Nanobody mutations against a Rhizobium DUF4440 protein

This site asks one binder to handle two kinds of chemistry: a largely nonpolar helical surface, and a neighboring loop with arginines and polar backbone groups. The target is a DUF4440 domain-containing protein from Rhizobium, possibly just one domain of it, and the binder is a nanobody. All structures and binding effects described here are computed, not measured.

Target sequence: MTVEYELLEAERALYDAMVRKDIGALEGILHSDLIFVHSTALVEDRPAYLASVAANRYRYESIVPRPGGITRAYGDFALMSAEVDMNATLHVQVVLGWVREASRWLLVLRHAARIP

Starting nanobody: QVQLQESGGGLVQAGGSLRLSCAASGTTGKINGMGWYRQAPGKEREFVATIVSNGRPFYADSVKGRFTISRDNAKNTVYLQMNSLKPEDTAVYYCAVYVDSPGDSFQNFEYWGQGTQVTVSS

In silico complex, binder last:
């Protein structure tokens, strides 16, 4: 299996867990050093983001990456960049940063910027 | 306009118990999550516990097994039962409520209470 395939599967698992508000799945995906930057510029770490998801602070109905994204791998670190449609109506540019630990890709960075 | 009425704080000896309540009124939308955060002097506000409308709770590691969150959906009220209290639990406890936002918004509306003081003496 290629690193790119592994990262695309990790991205899919992340977005599925966000939409389903699956805290257990998110705990397995999110790195302890997570920096989560919302399109509003709100910044959350891992405990704050998990609490916010658990409290239904965010309305996640669908999160669908558009084709044509970029993946760059640097050993045990990787960046992904793609345009993403959230709830069908919010169009954002997303950068994801991943680290591989114990054969698992863990999310250390999510940064979203709104595309007008 | 949503208003949050917190009650149940006070002074208690270490090992004791308190029960906090927070009643929400004036909402024009569905309440999703209700929860508790706390802030000790000189520290950032931190998460304590939350509960969603179907009753599923989530707790900070520091309170698991000692605190229990519950809610009464008919009264739009959330409760925090705090047992085995420690001096480190001393803080102002804030109620937070998330209400469905309209239209194409991607965050629910967030409302905060004014806080209730909990003091645990050694």

Numbering is sequential along each chain, not by an antibody scheme. At the start, the binder's CDR2 and framework Phe47 cover the helical surface around target Ala51, Ala54 and Ala55, while CDR3 runs along the target's loop from Asn56 to Arg59.

Trial 1 changes binder Phe58 to Met and Tyr98 to Gln. Phe58, in CDR2, rests against target Ile23, Leu50, Ala51 and Ala54, and Tyr98, in CDR3, against Ala55 and Arg57. With these mutations, the binder's predicted hold on the target loosens greatly. No reliable pose emerges. Losing both aromatic rings plausibly removes too much packing surface, but their effects cannot be separated.

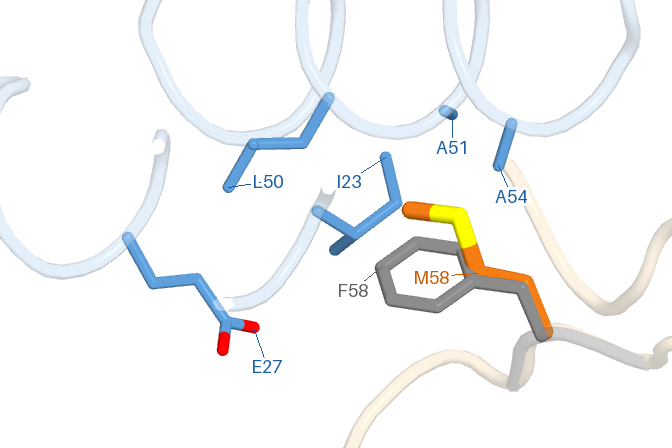
Phe58 to Met overlaid on the earlier pose near target Ile23, Leu50, Ala51 and Ala54, with the old side chain gray, the new one orange and target residues blue. Throughout, dashed lines are the polar contacts of just the one model drawn; the text goes by what most predictions agree on, which may be fewer bonds.

Trial 2 changes binder Gly33 to Phe in CDR1, where the glycine makes a backbone-to-backbone hydrogen bond with target Ala55. For this variant, predicted association is strongly disfavored relative to the best design so far, still the starting one. The model cannot place it with confidence. With the backbones so close, there is probably no room for a ring.

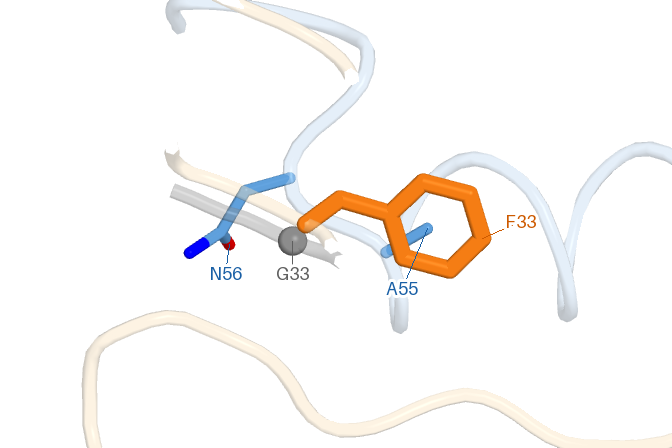
Gly33 to Phe overlaid on the earlier pose, beside target Ala55 and Asn56.

Trial 3 changes binder Ser105 to Tyr, at a CDR3 position whose backbone hydrogen-bonds to target Arg59. The variant is predicted to perform on par with the starting design, and is not kept. The bond survives, and binder Phe106 picks up target Thr40. A backbone contact needs no particular side chain, which may explain the tolerance.

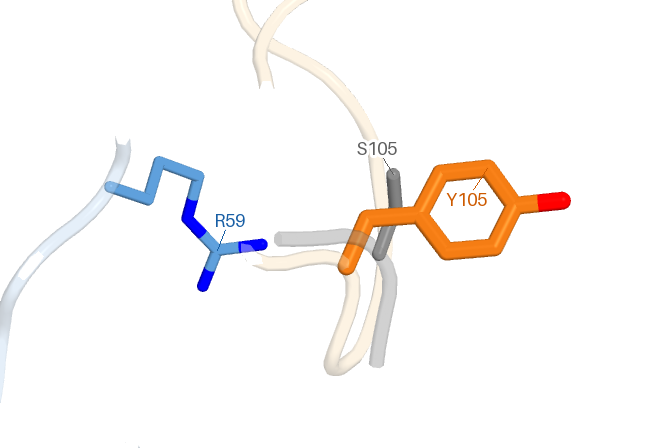
Ser105 to Tyr, with target Arg59.

Trial 4 changes binder Phe106 to Leu. This CDR3 residue pairs its backbone with that of target Arg59 and leans on Leu90. Per the model, the mutation enhances recognition of the target, and the variant becomes the best design so far. Leu106 keeps both contacts and also reaches Met86. Binder Asp104 and the Ser105 backbone gain hydrogen bonds to target Thr89 and Asn87 respectively, while Gly33 loses its bond to Ala55. A smaller, still nonpolar side chain may let CDR3 settle closer.

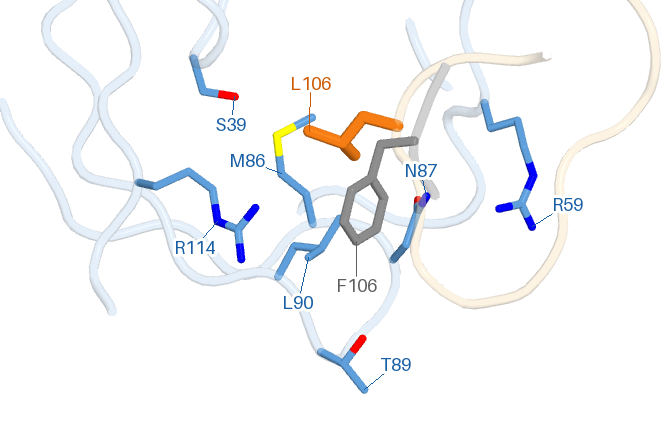
Phe106 to Leu, with target residues including Arg59, Met86, Asn87, Thr89 and Leu90.

Trial 5 changes binder Phe58 to Ile, at the position covering target Ile23, Leu50, Ala51 and Ala54. The predicted hold weakens sharply, and no dependable complex appears. Isoleucine is nonpolar too, so the likely deficit is the reach and flat face of the ring.

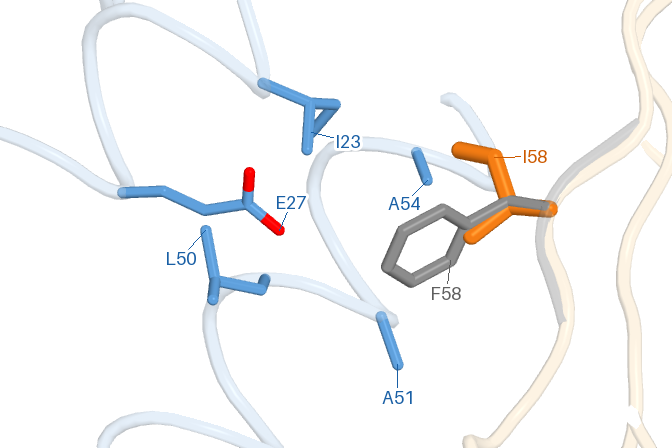
Phe58 to Ile overlaid on the earlier pose, near target Ile23, Leu50, Ala51 and Ala54.

Trial 6 changes binder Gly33, now only grazing target Ala55 and Asn56, to Tyr. Computed association is far less favorable than for the best design so far, and the pose is uncertain. Even without its hydrogen bond, glycine may matter for the space it leaves.

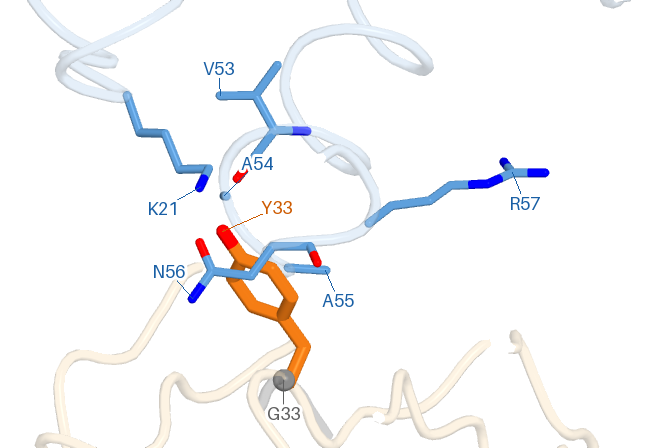
Gly33 to Tyr overlaid on the earlier pose, with target residues including Ala55 and Asn56.

Trial 7 changes binder Asn108 to Ser in CDR3. The asparagine hydrogen-bonds to the backbone of target Asn56, pairs backbones with Arg57 and touches Arg59. The variant is predicted to outperform the best design so far, and replaces it. Serine keeps the hydrogen bonding and drops the Arg59 contact. In the binder framework, Tyr37 gains a hydrogen bond to target Arg57, and Phe47 spreads onto Pro47 and Ala48. Binder Asn32 loses a bond to Asn56, and Thr50 leaves Ala54 and Ala55. The shorter side chain seems to allow a shift that brings the framework in.

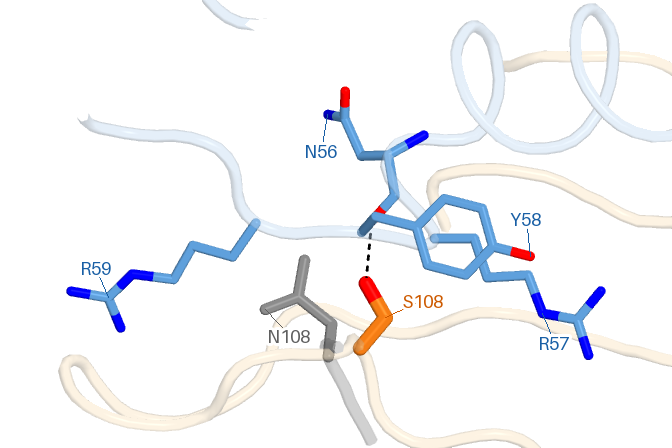
Asn108 to Ser, alongside target Asn56, Arg57, Tyr58 and Arg59.

Trial 8 changes binder Gly103 to Tyr, at a CDR3 position whose backbone hydrogen-bonds to target Arg59. In the model, this severely impairs recognition, leaving no trustworthy pose. The loop may need a backbone shape that glycine adopts easily, or may simply lack room.

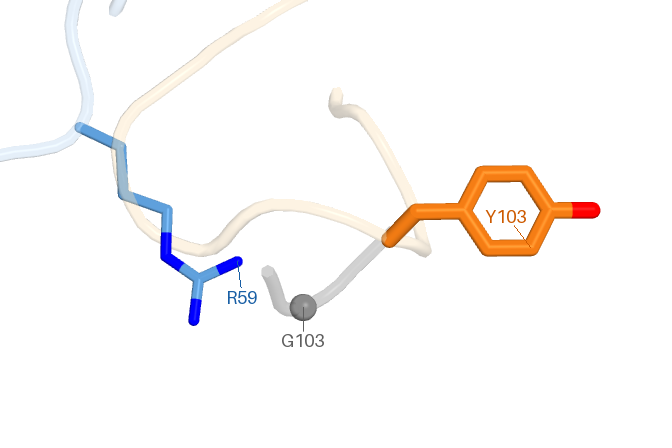
Gly103 to Tyr overlaid on the earlier pose, near target Arg59.

Trial 9 changes binder Ser105, which at this stage just brushes target Arg59, to Lys. The predicted hold becomes much looser, with no well-supported pose. Tyrosine was tolerated here in an earlier design, so positive charge near the arginine is a likelier cause than size.

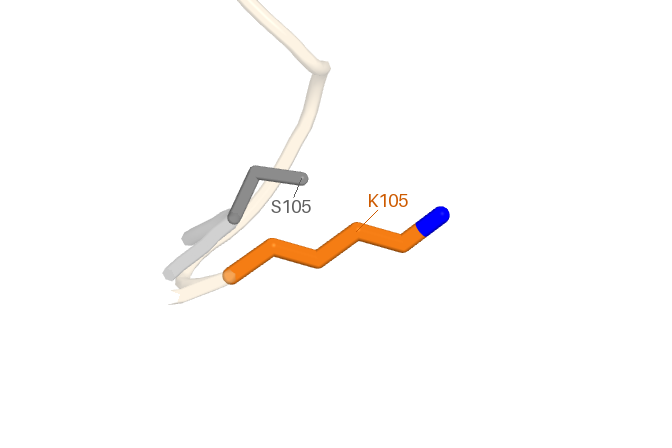
Ser105 to Lys, with no target residue close enough to be drawn.

Trial 10 changes binder Gly33, in light contact with target Ala55, to His. Association is predicted to be heavily disfavored relative to the best design so far, and the placement is again unreliable. Phe, Tyr and His differ in polarity but fare alike, pointing to bulk or the loss of glycine's flexibility.

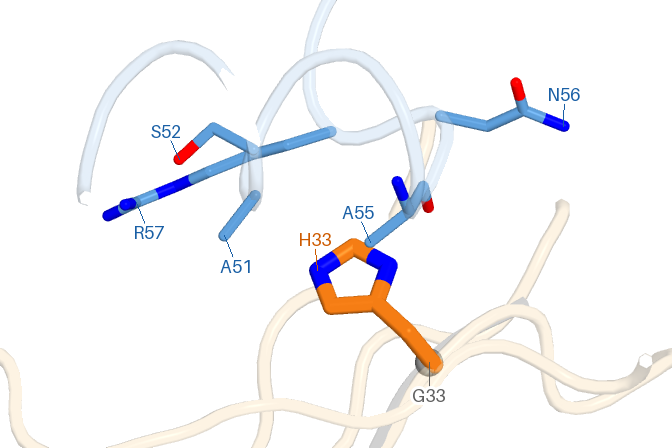
Gly33 to His overlaid on the earlier pose, with target residues including Ala55 and Asn56.

Trial 11 changes binder Arg56 to Val and Gly103 to Ala. Arg56, in CDR2, forms a salt bridge with target Glu27, and the Gly103 backbone bonds to Arg59. The variant is predicted to perform worse than the best design so far. Val56 has no lasting contact, Ala103 only skims Arg59, and the framework contacts gained in trial 7 disappear. New contacts, including a salt bridge from binder Asp100 to target Arg59, apparently do not compensate. Either mutation could be responsible.

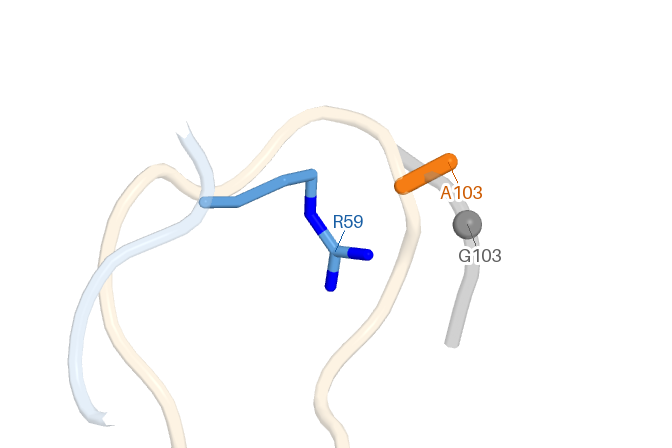
Gly103 to Ala, with target Arg59.

Trial 12 changes binder Phe109, a CDR3 residue with no persistent target contact, to Glu. Per the model, recognition suffers greatly. Glu109 does not engage the target either. The framework contacts from trial 7 are lost, while binder Thr50 and Val52 gain contacts around target Ala54 to Asn56. Phe109 may support CDR3 from within the nanobody, a job ill suited to a charged side chain.

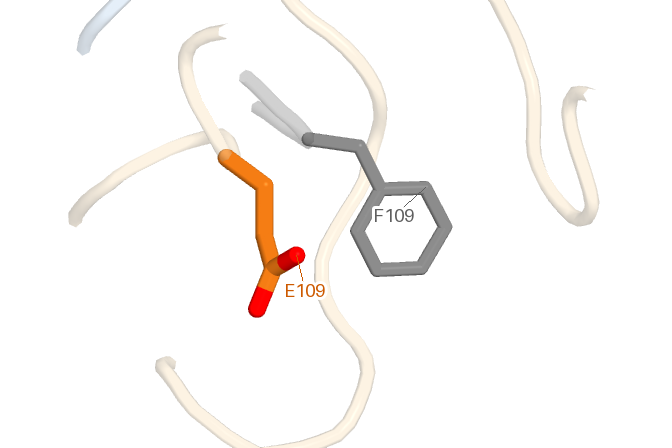
Phe109 to Glu, with no target residue near enough to be drawn.

Trial 13 changes binder Pro102 to Trp and Leu106 to Tyr, both in CDR3. Each bonds through its backbone to target Arg59, and Leu106 also sits against Asn87 and Leu90. With this pair, the modelled hold loosens drastically. Trp102 makes no stable contact, Tyr106 retains only a glancing one with Arg59, and binder Tyr98 loses a hydrogen bond to Arg57. The large rings probably disrupt the loop's fit, though neither is tested alone.

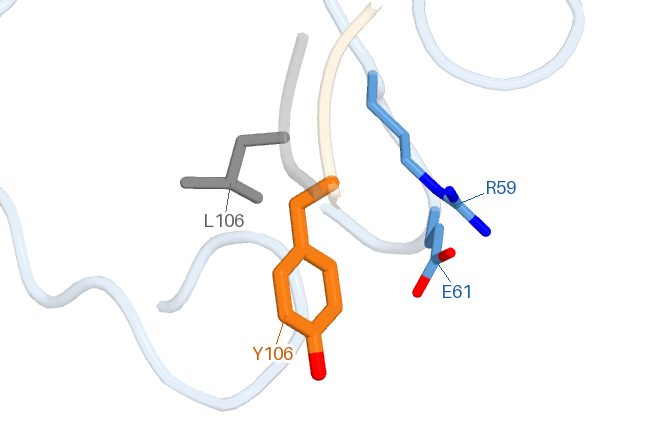
Leu106 to Tyr, with the old binder overlaid on the new pose near target Arg59 and Glu61.

Trial 14 changes binder Tyr59 to Leu, at a CDR2 position in marginal contact with target Pro47. Predicted association is on par with the best design so far, which stays in place. Leucine makes the same faint contact, suggesting that this edge position contributes little.

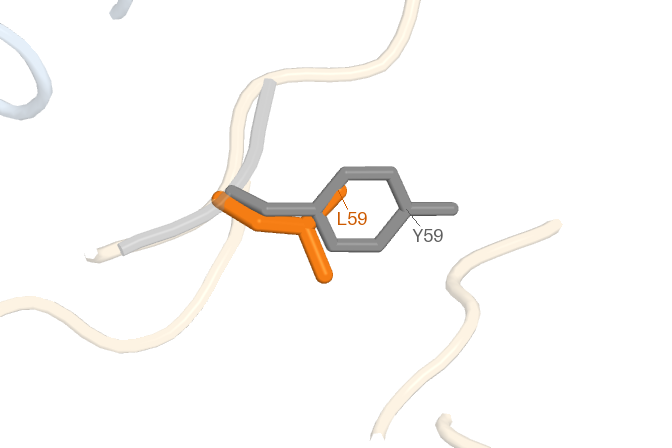
Tyr59 to Leu, with no target residue within drawing range.

Trial 15 changes binder Phe58, now lying over target Leu50, Ala51 and Ala54, to Leu. The variant is predicted to perform far worse than the best design so far, and yields no convincing pose. As with isoleucine, an aliphatic side chain seems unable to cover this patch as the ring does.

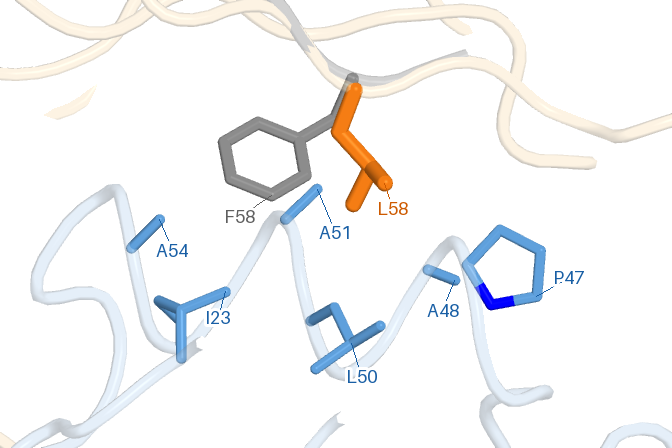
Phe58 to Leu overlaid on the earlier pose, with target residues including Leu50, Ala51 and Ala54.

Trial 16 changes binder Asp104 to Glu and Glu110 to Asp, both in CDR3. Asp104 lightly touches target Arg59, and Glu110 forms a salt bridge with Arg57. In the model, the pair improves recognition, and the variant becomes the best design so far. Asp110 keeps the salt bridge, while Glu104 has no regular contact. Hydrogen bonds from binder Tyr98 to Arg57 and from Ser108 to the Asn56 backbone are lost. The contacts do not explain the gain, and neither mutation can be credited alone.

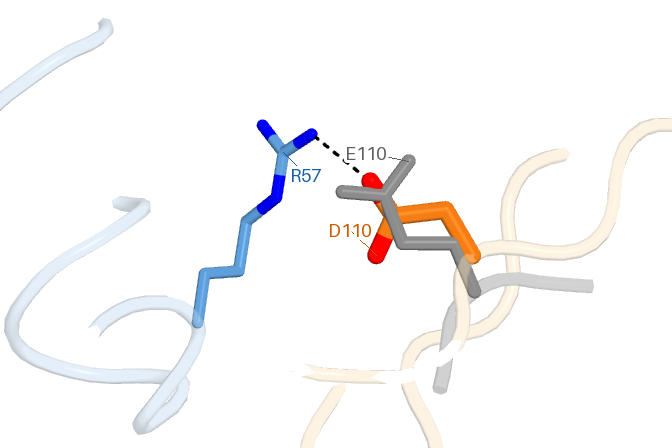
Glu110 to Asp, with target Arg57.

Trial 17 changes binder Ser108 to Gln. The serine pairs backbones with target Arg57 and nestles against it. With glutamine, the predicted hold slackens greatly. The Arg57 contacts persist, and binder Ser101 loses a hydrogen bond to Arg59, although Gly103 gains one and Phe58 regains target Ile23. These exchanges hardly explain so large a drop, but with serine also favored over asparagine, the position appears to prefer a short side chain.

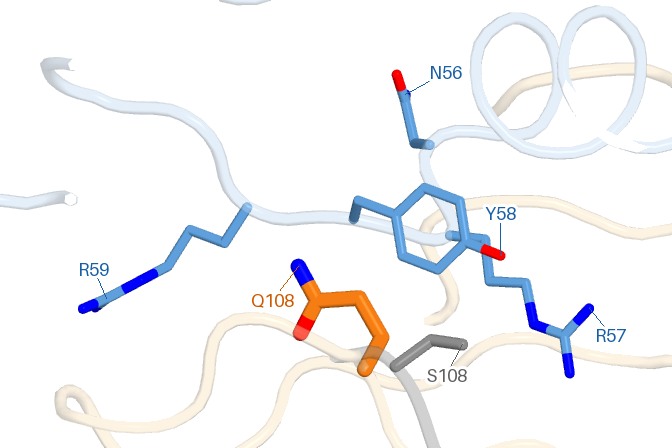
Ser108 to Gln, alongside target Asn56, Arg57, Tyr58 and Arg59.

The best design overall comes from trial 16 and carries Phe106 to Leu, Asn108 to Ser, Asp104 to Glu and Glu110 to Asp. It is predicted to bind far better than the starting nanobody, and its interface is modelled with confidence.

Final nanobody: QVQLQESGGGLVQAGGSLRLSCAASGTTGKINGMGWYRQAPGKEREFVATIVSNGRPFYADSVKGRFTISRDNAKNTVYLQMNSLKPEDTAVYYCAVYVDSPGESLQSFDYWGQGTQVTVSS

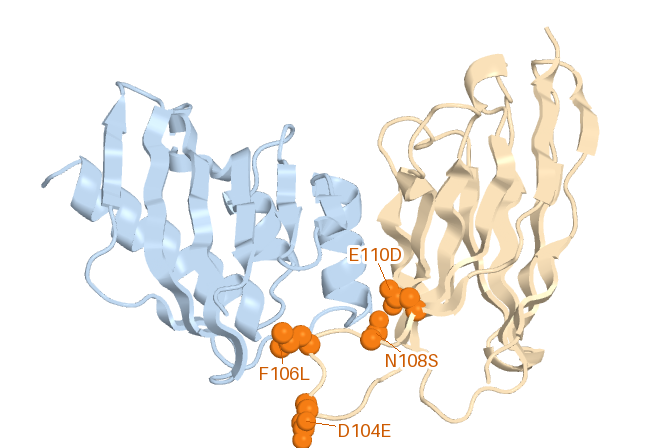
The whole final complex, with the target pale blue, the binder pale orange and side chains that differ from the start as orange spheres.

On the helical surface, the predictions favor aromatic cover, with binder Phe58 over target Leu50, Ala51 and Ala54, and binder Phe47 over target Pro47, Ala48 and Ala51. Binder Arg56 adds a salt bridge to target Glu27, though its value is never isolated.

Along the target's loop, they favor a CDR3 that pairs backbones with Arg57 and Arg59, using a compact nonpolar leucine at binder position 106, against target Leu90, and a small serine at 108. Target Arg57 also takes a salt bridge from the acid at binder position 110 and a hydrogen bond from Tyr37, while binder Ser101, Pro102 and Ser105 bond to Arg59.

In the binder, the predictions argue against rings in place of Gly33 or Gly103, aliphatic replacements for Phe58, lysine at 105, glutamine at 108 and glutamate at 109. Gly33 and Phe109 hardly meet the target in the later designs, yet both appear worth keeping.